Target, a DUF465 domain-containing protein from Pseudomonadota: MSQDGEDSTDNVDRELFRNIEKLRQLRIEHRDLDQVIARLQMDIHVDEVQMRRLKKRKLLLKDQIARLESMSIPDLNA

Starting design, an 86-residue minibinder: SDPEKIIRIVELIVAGGDPDEVKRMIREVYREVMRAARRHPEERSLFFQYLLTLTFLYSIVEKGESLTERQTNVLIDFLREELAAQ

In silico complex, binder last:
Amino acid sequence: MSQDGEDSTDNVDRELFRNIEKLRQLRIEHRDLDQVIARLQMDIHVDEVQMRRLKKRKLLLKDQIARLESMSIPDLNA
Amino acid sequence: SDPEKIIRIVELIVAGGDPDEVKRMIREVYREVMRAARRHPEERSLFFQYLLTLTFLYSIVEKGESLTERQTNVLIDFLREELAAQ
């Protein structure tokens, strides 16, 4: 039987799933960027301006991840 | 392992498993993830991803709902990637 309710609880679950997707994407991007930075740091001819720009982007990704992690998650065992 | 156990939960939800049994399984895995997170603070974001996923699954089951095909595919892809990385 399909639910006819379009109340805020359905929107909450959609938002929660969107945050699951967003966190996964941010974690992948952060890891990929970290690997690129590590590889470039080993290059004697590294472009320092590019390196600084990549490190700033990595910090921005870390901030976005931290914002998602600040969400309150109910303790299912309480 | 945690991703393996969460995959089994997803599969049971899709198969129409007993909601009370599924909620009990989610609580058990949630406790396990919390313990692992305390032991491995360097992996905090991964364990947070698991806790977020378990909270979502609990909410779906508590409402008597199931996962869409898209939601199932997204979760299984993520969890299989994590399982392969171990």

The site includes a helical stretch of the target with hydrophobic L16, F17, I20 and L23 among charged D10, D13, E21, R24 and R27. It continues over L68 and E69 to a tail running from M71 to N77. The binder meets it with helices 2, 3 and 4. Every structure and effect described here is computed by prediction, and none is measured.

## Round 1: R27H

Q: Is R27H, in binder helix 2, predicted to be favourable or unfavourable for binding?

A: Unfavourable. Histidine keeps the arginine's contact with target L76 and adds a hydrogen bond to its backbone. However, binder R31 lets go of target N77, and binder L52 of target M71. These losses may outweigh the new bond.

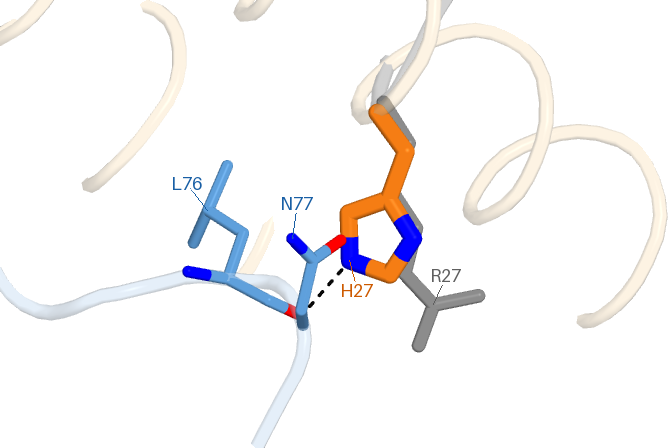
R27H beside target L76 and N77, with the old side chain gray, the new one orange and target residues blue. Here and below, any dashes link polar atoms that lie close in one sampled model; the description keeps to bonds found in a majority of the models.

## Round 2: L52I

Q: If we swap in L52I, on helix 3, is the binder expected to hold the target any differently?

A: Yes, its predicted hold is far weaker. Leucine touches target L16, N19, I20, M71 and I73, linking helix and tail, while isoleucine reaches only L16 and I20. Both are hydrophobic, so isoleucine's branch near the backbone is probably the wrong shape.

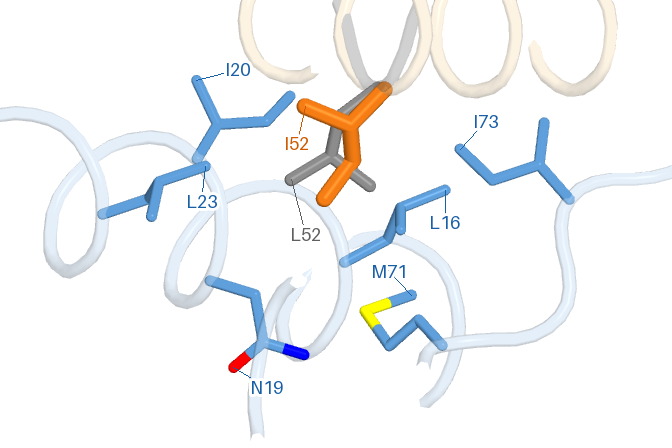
L52I among target L16, N19, I20, M71 and I73.

## Round 3: Y30F/F56L

Q: Does Y30F/F56L strengthen modelled binding?

A: No, it becomes much weaker. Beforehand, Y30 in helix 2 lies against target I73 and L76 and hydrogen-bonds to the P74 backbone, while F56 in helix 3 covers target D13, L16, F17 and I20. The variant, lacking a hydroxyl at one position and a ring at the other, cannot be placed reliably. This round cannot divide the blame.

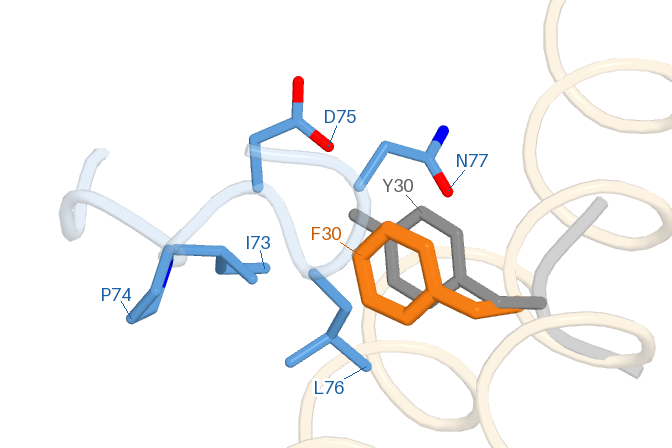
Y30F beside target I73, P74 and L76.

## Round 4: E82V

Q: True or false: relative to the running best, E82V is predicted to favour binding.

A: False; it would disfavour it. E82 in helix 4 forms a salt bridge with target R27, whereas valine finds no lasting partner. A short, uncharged side chain seems a poor match for that arginine, although contacts shift elsewhere too.

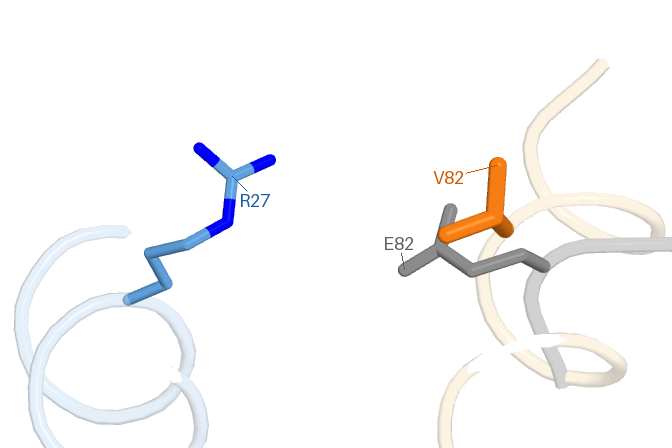
E82V near target R27.

## Round 5: L75A/F78I

Q: State whether L75A/F78I, in helix 4, is expected to help or harm binding.

A: It is expected to do considerable harm. Alanine gives up the leucine's contact with target F17, while isoleucine still rests on target R24 as the phenylalanine did. Binder F48, L52 and F56 also lose some packing. Shrinking both side chains may loosen the wider interface, but neither swap is tested alone.

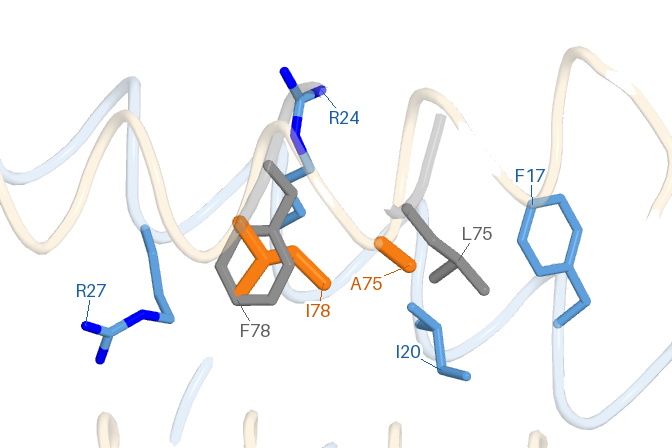
L75A/F78I facing target F17 and R24.

## Round 6: T53F

Q: With T53F swapped in, does the predicted grip change?

A: Yes, it falls sharply. T53 in helix 3 only grazes target I20, and with phenylalanine no dependable bound arrangement emerges. A plausible reading is that there is no room for a ring here.

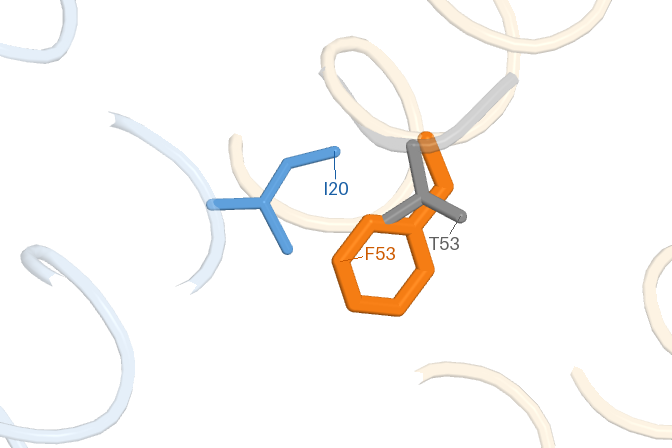
T53F next to target I20.

## Round 7: L46Y

Q: Does L46Y tighten the binder's modelled hold?

A: No, it weakens it. Leucine in helix 3 lies against target R27, which tyrosine hardly reaches. The binder's S45 backbone gains a hydrogen bond to that arginine, but its E82 loses the salt bridge and its Q49 leaves target R24. The larger ring may disturb this cluster.

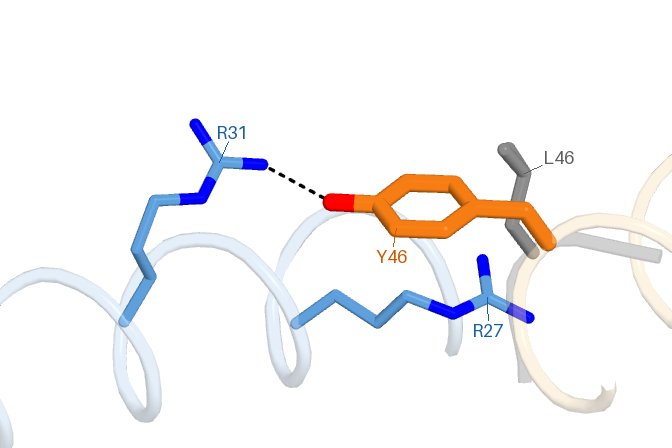
L46Y near target R27 and R31.

## Round 8: L52H

Q: True or false: L52H would improve predicted binding over the running best.

A: False; it would greatly reduce it. Leucine nestles among target L16, N19, I20, M71 and I73, but the histidine variant has no trustworthy placement. A flat, polar ring probably suits this mostly greasy patch badly.

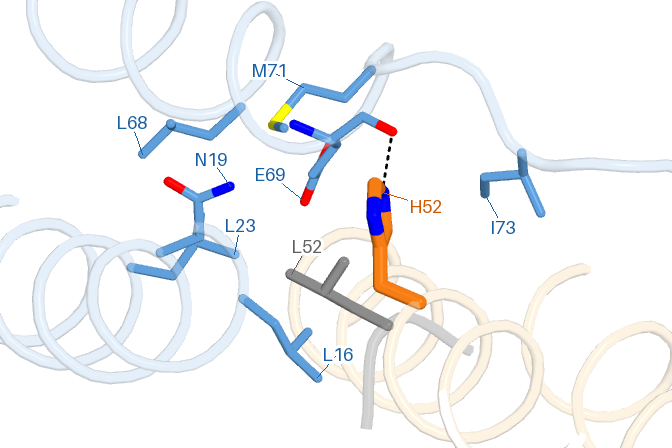
L52H with target L16, N19, M71 and I73.

## Round 9: M34K

Q: Is the computed effect of M34K on binding favourable or unfavourable?

A: Favourable. Methionine in helix 2 has no consistent target contact, while lysine just brushes target D75. Binder S45 gains a backbone hydrogen bond to target E69, and binder K63 trades its hydrogen bond to target T9 for a salt bridge with D10. Positive charge near the acidic D75 may help, though so light a contact is an incomplete explanation. M34K is carried forward.

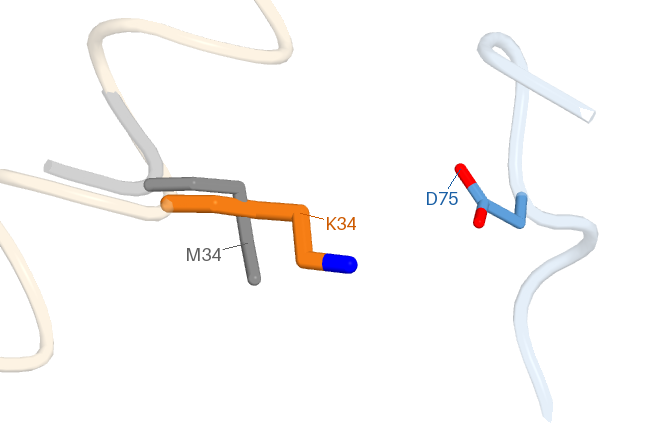
M34K near target D75.

## Round 10: Y30F/E65R

Q: If we swap in Y30F/E65R, is the hold expected to change?

A: Yes, it is predicted to improve. F30 gives up the tyrosine's hydrogen bond to the target P74 backbone but lies against I73, D75 and L76. In the loop after helix 3, E65 sits unfavourably close to the target's acidic D10 and D13, whereas R65 forms a salt bridge with D10.

Either swap could supply the gain, and both join M34K in the running best. Since Y30F is tolerated here, F56L becomes the likelier culprit in round 3.

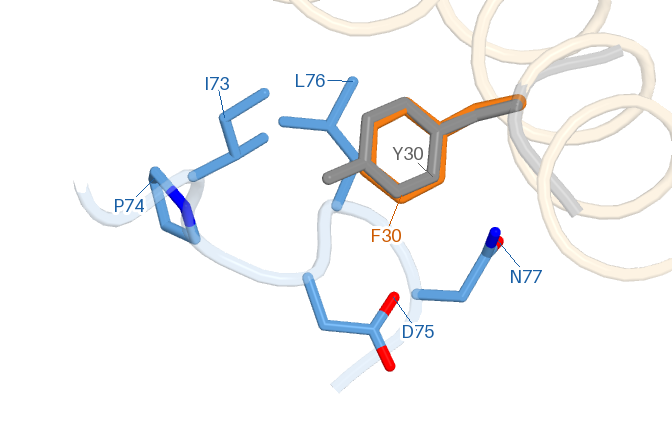
Y30F beside target I73, P74, D75 and L76.

## Round 11: R65K

Q: Does R65K strengthen predicted binding?

A: No, it stays roughly where it was. Arginine pairs with target D10, and lysine with both D10 and D13. Either positive side chain appears to suit this acidic patch, and the extra pairing brings no evident gain. R65 stays.

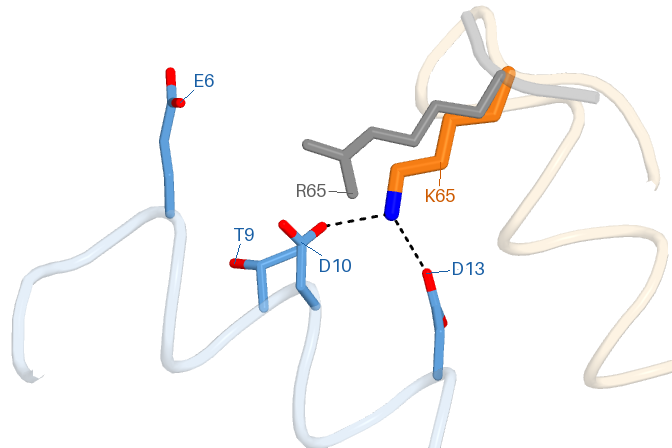
R65K near target D10 and D13.

## Round 12: I60L

Q: True or false: I60L is modelled to bind better than the running best.

A: False; binding looks unaffected. Isoleucine in helix 3 rests on target D13, and leucine only skims it. This contact seems to contribute little, and I60 is kept.

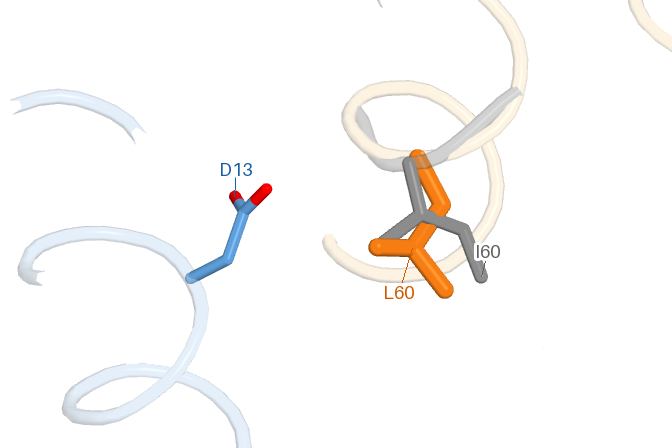
I60L beside target D13.

## Round 13: E81D

Q: State whether E81D is predicted to be favourable or unfavourable for binding.

A: Neither; it looks neutral. Glutamate and the shorter aspartate both form a salt bridge from helix 4 to target R24, whose flexibility presumably absorbs the difference. E81 remains.

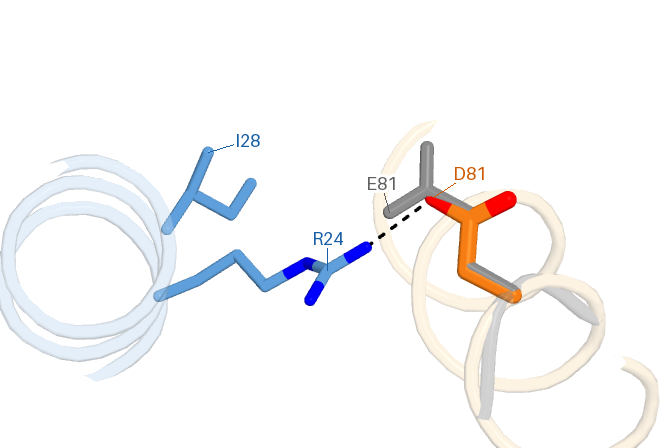
E81D near target R24 and I28.

## Round 14: S45K

Q: Does swapping in S45K alter the expected hold on the target?

A: Yes, the binder is predicted to lose some grip. Serine in helix 3 hydrogen-bonds to target E69. Lysine leans on target I65 instead of pairing with that acid, and binder R44 loses its own salt bridge to E69. A small polar side chain seems to fit better.

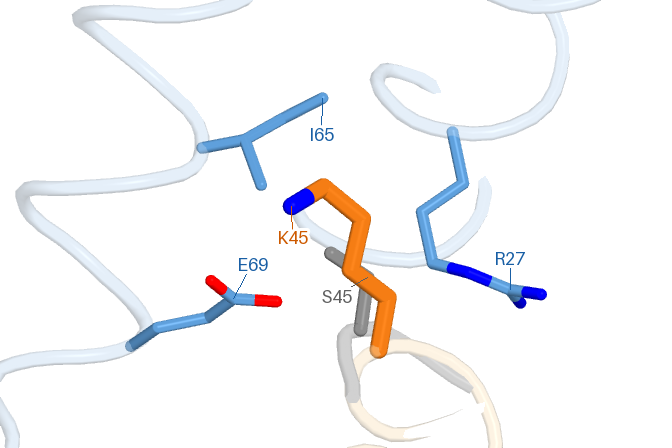
S45K with target R27, I65 and E69.

## Round 15: F48P/F78R

Q: Does F48P/F78R strengthen binding in the prediction?

A: No, it weakens it greatly. F48 in helix 3 spans target L23, L68, E69, M71 and I73, but proline touches only E69 and may distort the helix. R78 still lies along target R24, now setting like charges together. The binder's polar links to target E69 and its salt bridge to target R27 also vanish. Both swaps could contribute.

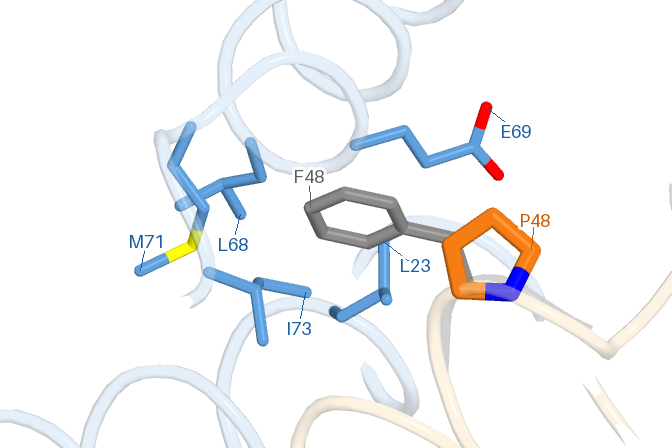
F48P facing target L23, L68, E69, M71 and I73.

## Round 16: R27Q/L52E

Q: True or false: compared with the running best, R27Q/L52E is expected to favour binding.

A: False; it would strongly disfavour it. In the running best, binder R27 contacts target L76 and N77, and binder L52 contacts target N19, I20 and M71. The variant yields no credible complex to inspect. Burying a charge at 52 is a likely problem, given the earlier swaps there, but R27Q may share responsibility.

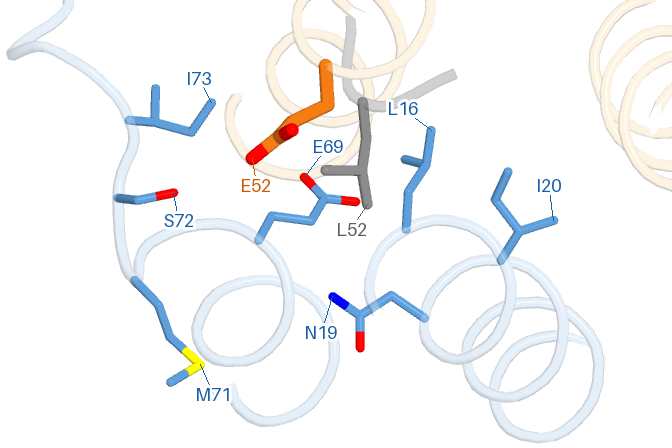
L52E among target L16, N19, I20, M71 and I73.

## Round 17: R44H/E81Q

Q: Is R44H/E81Q favourable or unfavourable for modelled binding?

A: Neither; it is about level. In helix 3, histidine replaces a salt bridge to target E69 with a glancing contact. At 81, glutamine replaces the salt bridge to target R24 with a hydrogen bond. Neither original bridge appears essential, although binder R65 gains one with target D13 that might compensate. The pair is not adopted.

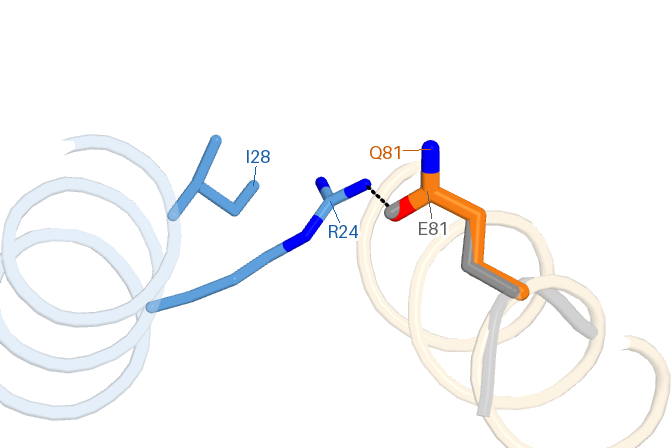
E81Q near target R24 and I28.

## Round 18: R65M

Q: If we swap in R65M, is the predicted hold any different?

A: Not really. Methionine gives up the salt bridge with target D10 and scarcely meets D13, while binder K63 loses its hydrogen bond to target T9. Since arginine, lysine and methionine fare alike, any benefit from E65R in round 10 probably comes from removing the negative charge. R65 is retained.

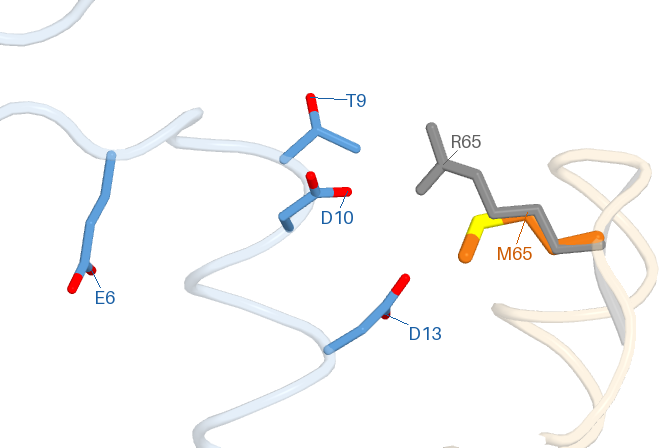
R65M near target D10 and D13.

## Round 19: F56V

Q: Does F56V strengthen the binder's expected grip?

A: No, the predicted grip is much weaker. Phenylalanine covers target D13, L16, F17 and I20, while valine reaches only L16 and I20. New hydrogen bonds from binder S45 and Q49 to target R27 do not make up the loss. This isolated swap suggests that the broad ring matters, in keeping with round 3.

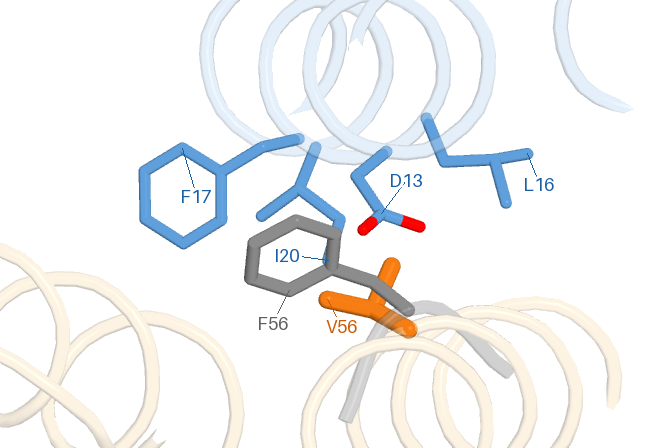
F56V facing target D13, L16, F17 and I20.

## What the predictions favour

The best design overall carries Y30F/M34K/E65R. It is predicted to bind better than the start, with a confidently modelled interface in which binder K34 forms a salt bridge with target D75.

Its sequence: SDPEKIIRIVELIVAGGDPDEVKRMIREVFREVKRAARRHPEERSLFFQYLLTLTFLYSIVEKGRSLTERQTNVLIDFLREELAAQ

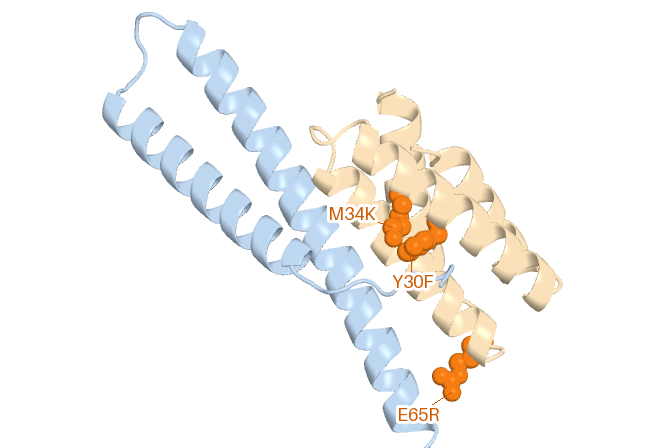
The whole final complex, with the target pale blue, the binder pale orange and side chains that differ from the start as orange spheres.

The predictions favour a closely fitted hydrophobic centre on binder helix 3: leucine at 52, between the target's helix and tail, and phenylalanine at 56, over target L16, F17 and I20. Binder F48, L75 and F78 also look worth keeping, though the evidence comes only from paired swaps.

Around that centre, they favour lysine at 34 near target D75, a non-acidic residue at 65 near target D10 and D13, and phenylalanine at 30 against the tail, the last two having been introduced together. Binder R27, S45, L46 and E82 each do better than the single alternative tried alone. Binder positions 44, 60 and 81 appear more forgiving.

The changes to avoid, by these predictions, are isoleucine or a polar side chain at 52, a smaller residue at 56, bulk at 45, 46 or 53, and loss of the acid at 82 that faces target R27.